The target is actin-related protein 2/3 complex subunit 5B from Arabidopsis thaliana.

Target sequence: MAGAAAFVEADNAEEIMARIETKSQKIESLLKHYKHVEALKTALDGSPPKTLDERCKSANWIVVHRAIMAIKDIEGMLNSLTAEYYDILMKYLYRGLSTGDEPTCEQCLMIHEKLTERAGLGCILRCLSDTTNTV

Starting nanobody, numbered sequentially rather than by an antibody scheme: QWQLVESGGGLVQAGGSLRLSCTASGFSISNFRMAWYRQTAGNEREWVAFIFRTGLEVYAKSVKGRFTISRDNAKNTVYLQMNSLKPEDTAVYYCATLGSGDYEESYRHWGQGTPVTVSS

Predicted complex (target, then binder):
């Protein structure tokens, strides 16, 4: 089972990259029309790509980061999200904090504070304990 | 017919900078994701950076913060600005197209490479 999964993942790297670029194009269109929350939802939709390919992981992060940095009204954004997005958003916030980039860390900390108030500490625990669906 | 030609490589001291250029002929880079790869002797080519058609830049961990990829579609040219160079950056650097989603394997092209040597 593990061998079959790893084989399928390696074969799919170019398909994953193409989907990430398509998502990037949609996000840029949404941002151009000031649809910041829709851009973030687009970035968060679906599971993180199931891949070990660092190109795909890096590309996916950059797309999500673009949408995170575009958010100006954090409370409004969180009001618009359904709870299904909370766990995946938290994972990307921790990825952002690990970058050490000051503007990224500032934005991610502000969102992290508000998201924790809404979702509770369990969201953090689930995010940090999940070694399988990493971002 | 379709060609990518890298230039700008050379010998530089650690801590130095180089700017690589990659000029395309026979096709327009505006239709492609563009990338830089590098290769040391006896190893497979290693991804360095790429840039989407949207202009979004993605970097390998080993070069993030030191290297900058950019594109100038009007000049049909992709650049790699390499700062704070280290001896481990020594390699032959290759420019490549990445597929557009239609004929990816048919449109993947590699340049011939430009050597970069970083001395300690």
């Amino acid at each position: 089972m593990a061998g079959a999964a790893a084989f399928v993942e390696a074969d799919n790297a170019e398909e994953i990259m193409a989907r990430i670029e398509t998502k990037s194009q949609k996000i840029e269109s949404l941002l151009k029309h000031y649809k910041h929350v829709e851009a973030l939802k687009t970035a968060l939709d679906g599971s993180p790509p199931k891949t070990l390919d660092e190109r795909c992981k890096s590309a996916n992060w950059i797309v999500v980061h673009r949408a995170i940095m575009a958010i100006k009204d954090i409370e409004g954004m969180l009001n618009s999200l359904t709870a299904e997005y909370y766990d995946i958003l938290m994972k990307y916030l921790y990825r952002g904090l690990s970058t050490g980039d000051e503007p990224t860390c500032e934005q991610c900390l502000m969102i992290h504070e508000k998201l924790t108030e809404r979702a509770g500490l369990g969201c953090i625990l689930r995010c940090l304990s999940d070694t399988t669906n990493t971002v | 017919q379709w060609q990518l030609v890298e230039s700008g490589g050379g010998l530089v001291q650690a801590g130095g900078s180089l700017r690589l250029s990659c000029t395309a002929s026979g096709f327009s880079i505006s239709n492609f994701r563009m990338a830089w790869y590098r290769q040391t002797a006896g190893n497979e080519r290693e991804w360095v950076a790429f840039i989407f058609r949207t202009g979004l830049e993605v970097y390998a961990k080993s070069v993030k913060g030191r290297f900058t990829i950019s594109r100038d579609n009007a000049k049909n040219t992709v650049y790699l600005q390499m700062n704070s160079l280290k001896p481990e950056d020594t390699a032959v650097y290759y420019c490549a197209t990445l597929g557009s989603g239609d004929y990816e394997e048919s449109y993947r092209h590699w340049g011939q490479g430009t050597p970069v040597t970083v001395s300690s």

All structures and binding outcomes described here are computed, not measured.

In the first trial, F52L+V58I in the binder's CDR2 pushes predicted binding downward. The pair removes an aromatic ring and lengthens a branched side chain, but neither the starting nanobody nor the variant can be placed reliably on the target, so no contact explains the decline. The starting design remains the parent sequence, the best so far and the basis of the next variant.

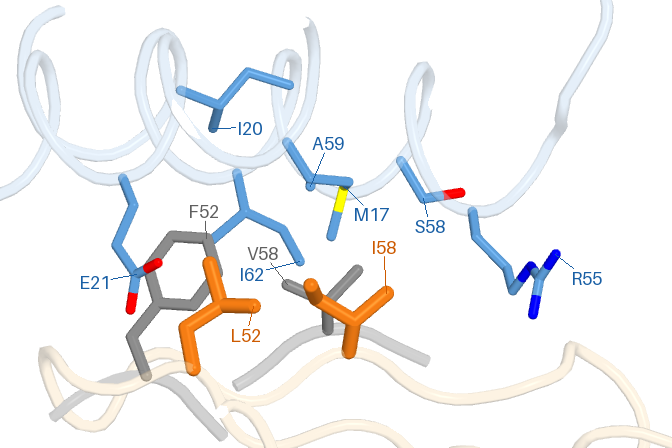
F52L+V58I is shown with target M17, I20, E21, R55, S58, A59 and I62, with old side chains in gray, new ones in orange and target residues in blue. Throughout, dashed lines are the polar contacts of just the one model drawn; the text goes by what most predictions agree on, which may be fewer bonds.

V58Y+R108S is likely a setback. It adds a ring to CDR2 and removes a positive charge from CDR3. The binding geometry is still too uncertain to interpret, and neither substitution is kept.

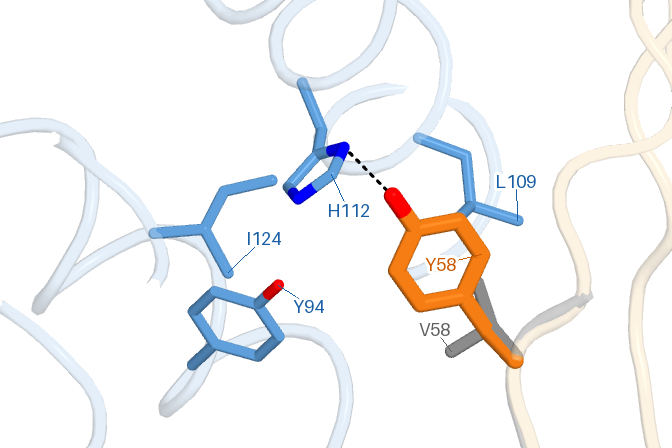
V58Y is shown with target Y94, L109, H112 and I124, with the old binder laid onto the new pose.

The predicted effect of R33I+G99P on binding is positive. The nanobody now has a well-defined position, with I33 in CDR1 against target E21 and P99 in CDR3 against target E14. Isoleucine can cover the aliphatic part of a glutamate, and proline may stiffen a loop that glycine leaves flexible, although their contributions cannot be separated. Both enter the parent sequence.

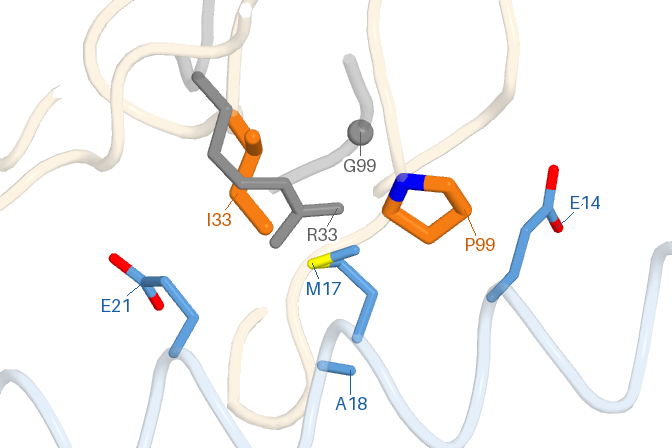
R33I+G99P is shown with target E14, M17, A18 and E21.

The F50Q+G101Y variant is predicted to be a stronger binder than the parent sequence. Binder F50 touches target M17 and R55, whereas Q50 keeps only M17. In CDR3, G101 merely grazes target A18 and T22, while Y101 rests firmly on A18. Covering this small alanine, removing a bulky ring beside target R55, or both may account for the gain. The pair is carried forward.

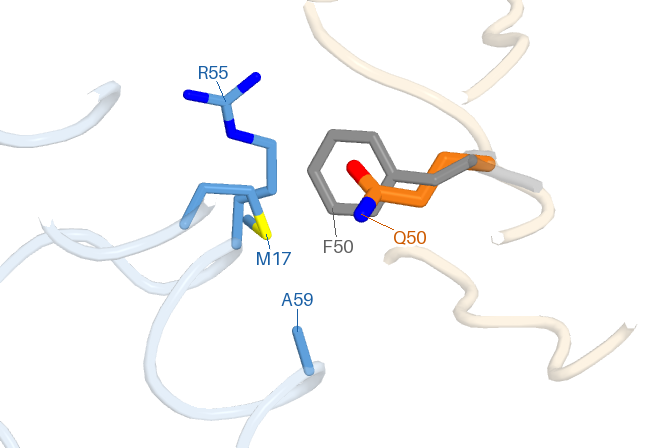
F50Q is shown with target M17, R55 and A59.

Q50I+Y101H moves computed binding downward. Binder position 50 exchanges target M17 for R55, while H101 keeps target A18, adds R19 and T22, and hydrogen-bonds to T22. Other contacts also appear, but binder T54 loses its hydrogen bond to target S24 and its packing against S24 and E28. That loss may outweigh the additions, and the parent sequence stands.

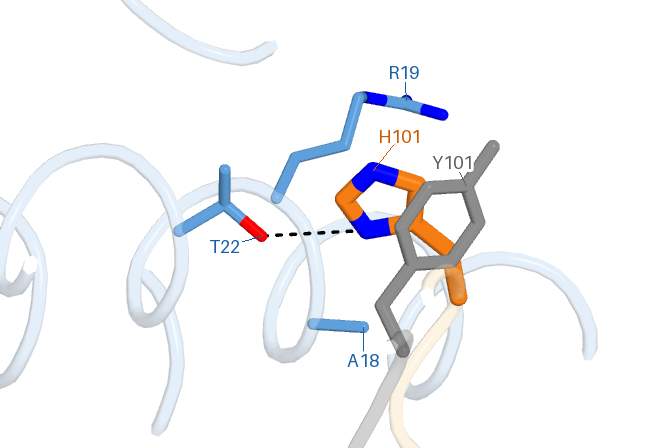
Y101H is shown with target A18, R19 and T22.

D102G is expected to be a slight setback. Binder D102 only brushes target Q25, and glycine makes no lasting contact. Binder Y101 also leaves target A18, suggesting that a looser CDR3 holds it less well. Binder R108 escapes the nearby positive charge of target R55, but this apparently does not compensate, and aspartate is retained.

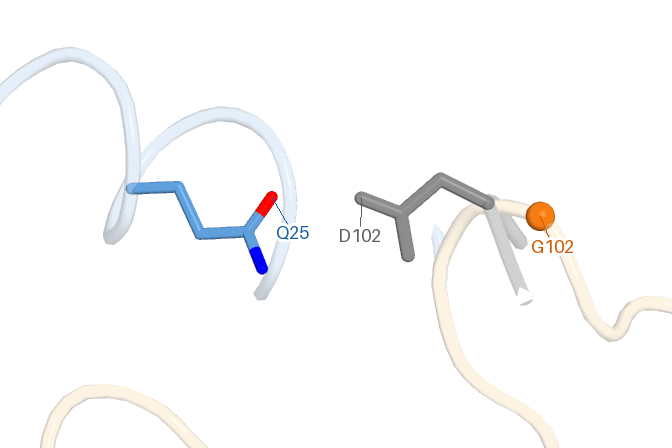
D102G is shown with target Q25.

The modelled effect of F52R on binding is strongly negative. Binder F52 lies against target M17, I20, E21 and S24, which span two turns of one helix. With arginine, the nanobody no longer has a reliable placement. This patch appears to favor a hydrophobic ring over a flexible, charged side chain, despite the acidic E21 within it. Phenylalanine stays.

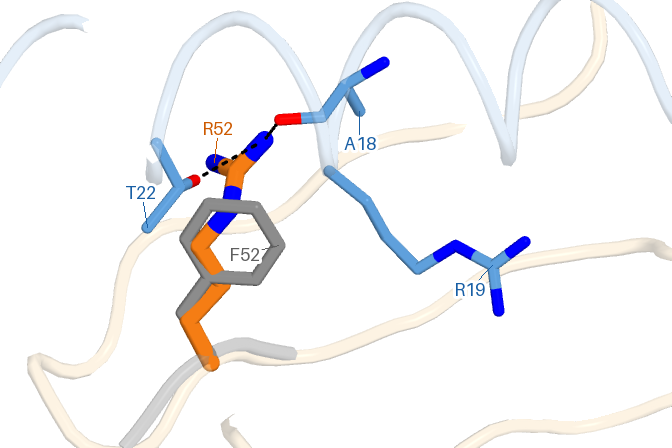
F52R is shown with target A18, R19 and T22, with the old binder superimposed on the new pose.

The F52D+T54N variant is predicted to bind far more weakly than the parent sequence. It replaces both the ring and the threonine that hydrogen-bonds to target S24 and touches S24, Q25 and E28. The variant's placement is uncertain, and it is discarded. Burying an aspartate near target E21 would plausibly be costly, but either substitution may contribute.

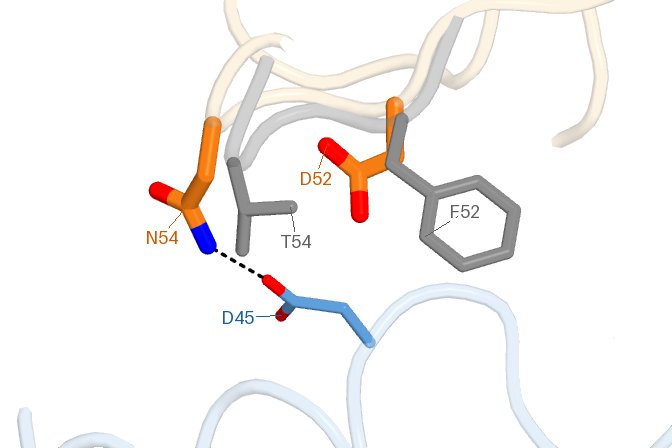
F52D+T54N is shown with target D45, with the old binder superimposed on the new pose.

I33Y+L98Y leaves predicted binding essentially where it is. Binder I33 touches only target E21, whereas Y33 also reaches M17 and hydrogen-bonds to E14 and R55. Binder L98 hardly meets target R55, whereas Y98 lies against E14 and bonds to the backbone of E14 and E15. Target R55 gains a hydrogen bond with binder Q50 but loses one with binder Y37, and binder Y101 leaves target A18. The new bonds may only repay these losses and the cost of displacing water. Neither substitution is adopted.

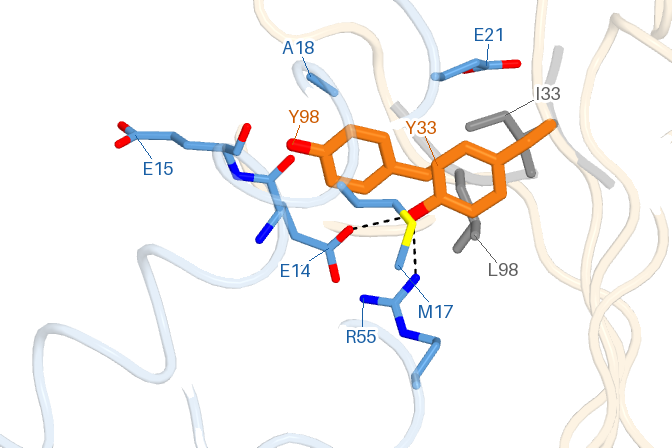
I33Y+L98Y is shown with target E14, E15, M17, A18, E21 and R55.

Y101P is likely a wash. Proline covers target A18 as tyrosine does, and binder F52 picks up target V63. An aromatic ring therefore seems unnecessary at binder position 101, but the parent sequence is unchanged.

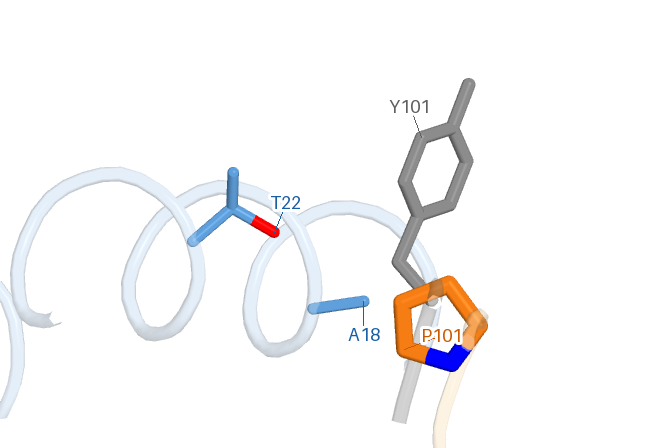
Y101P is shown with target A18 and T22.

The computed effect of I33M on binding is slightly positive. Methionine preserves the contact with target E21 and extends to M17, while binder Y101 gains target R19. A longer, unbranched side chain probably reaches the nonpolar surface of the helix more easily. M33 joins the parent sequence.

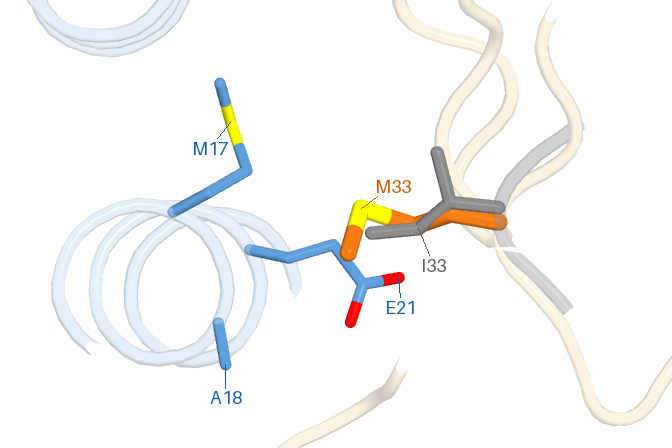
I33M is shown with target M17, A18 and E21.

The Y59S variant is modelled as a weaker binder than the parent sequence. Binder Y59 has only a glancing contact with target S58, and serine has no stable one. Binder K64 now approaches the similarly charged target R95, and binder Y101 trades target R19 for E15. The tyrosine may thus matter indirectly, perhaps by supporting CDR2, and it is retained.

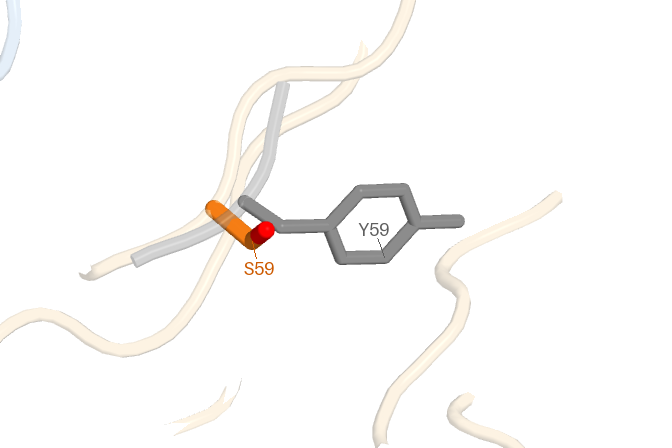
Y59S is shown with no target residue close enough to be drawn.

Y101L pushes predicted binding upward. Leucine touches target A18 and R19 just as tyrosine does, so the contacts alone do not explain the gain. A medium-sized aliphatic side chain may fit this surface better than either a large ring or a compact proline. L101 is carried forward.

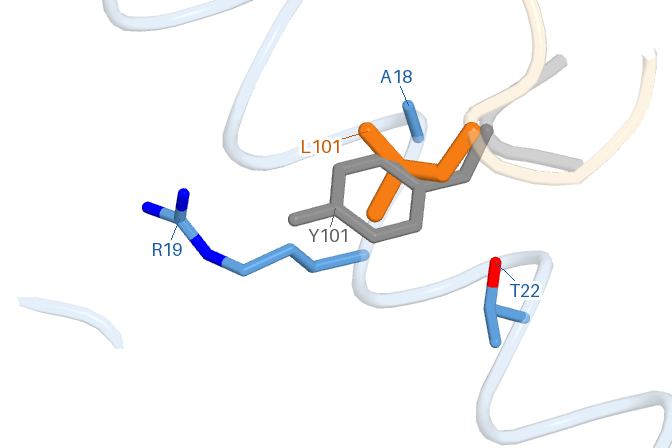
Y101L is shown with target A18, R19 and T22.

T54K+R108Q is likely a major setback. Binder K54 keeps only target Q25, giving up E28 and the hydrogen bond and packing with S24. Binder Q108 loses the salt bridge that arginine makes with target E14. Binder L56 and L101 also lose target V63 and R19, respectively, while new contacts form with target E54 and A59. Removing polar anchors at both ends of the contacted helix plausibly lets the nanobody shift, and the pair is rejected.

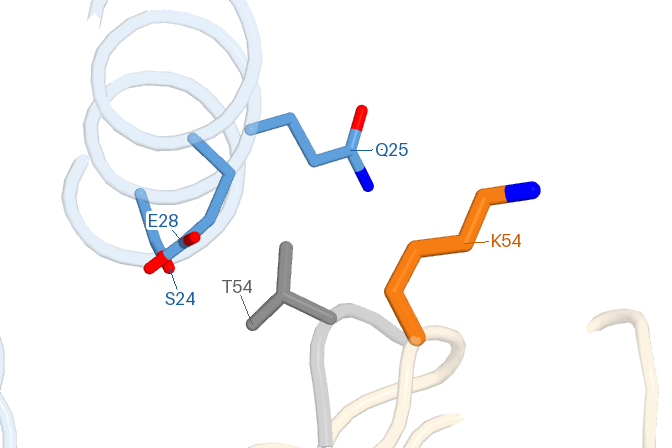
T54K is shown with target S24, Q25 and E28.

The predicted effect of T54N+L101W on binding is strongly negative. Binder N54 still hydrogen-bonds to target S24 but lacks threonine's packing against S24, Q25 and E28. Binder W101 spreads beyond target A18 and R19 to E15 and T22, while binder V58 gains target I62 and binder L56 loses target V63. Lost threonine packing, excess tryptophan bulk or both could be responsible. The parent sequence is kept.

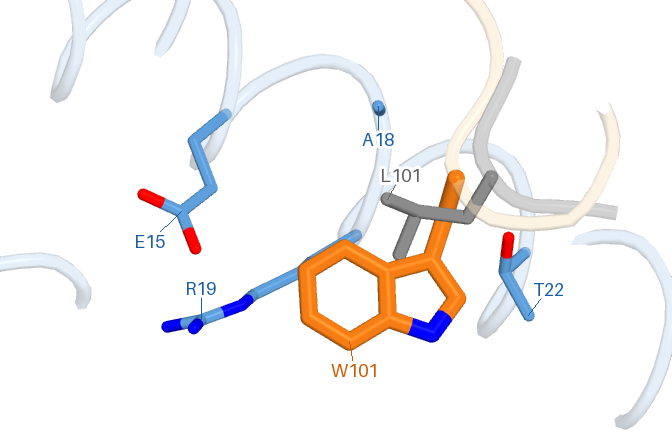
L101W is shown with target E15, A18, R19 and T22.

The best design overall carries R33M+F50Q+G99P+G101L. It is predicted to bind far better than the starting nanobody, and its interface is modelled with confidence.

Final sequence: QWQLVESGGGLVQAGGSLRLSCTASGFSISNFMMAWYRQTAGNEREWVAQIFRTGLEVYAKSVKGRFTISRDNAKNTVYLQMNSLKPEDTAVYYCATLPSLDYEESYRHWGQGTPVTVSS

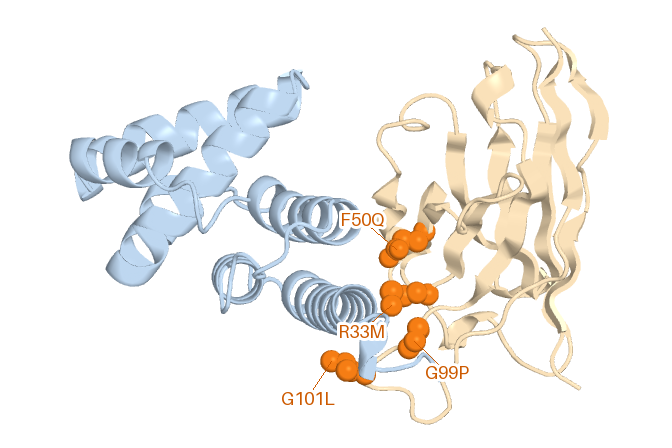
The final complex shows the target in pale blue and the binder in pale orange, with the side chains of R33M+F50Q+G99P+G101L as orange spheres.

The predictions favor a binder that covers the target's helical surface from E14 to E28 and also reaches the stretch from R55 to V63. At the center, they favor a hydrophobic ring at binder position 52 against target M17, I20, E21 and S24. Beside it, the flexible binder M33 covers target M17 and E21, and binder Q50 also meets M17. At binder position 101, leucine over target A18 and R19 fares best among the residues tried. Binder W47, L56 and V58 supply nonpolar packing along the second stretch, and P99 may steady CDR3, although its effect is never isolated.

Around this core, the favored design has a small hydroxyl side chain, T54, that both packs and hydrogen-bonds at target S24, and a positive one, R108, that pairs with target E14. Both are altered only alongside other substitutions, so their importance is inferred. Binder R53 adds a salt bridge to target E21 and a hydrogen bond to Q25, and binder Y37 bonds to target R55.

On the binder, the predictions disfavor charge at position 52, changes that loosen T54, and trimming Y59 to serine or, more mildly, D102 to glycine. They do not consistently reward additional contacts, particularly when existing ones are lost in exchange.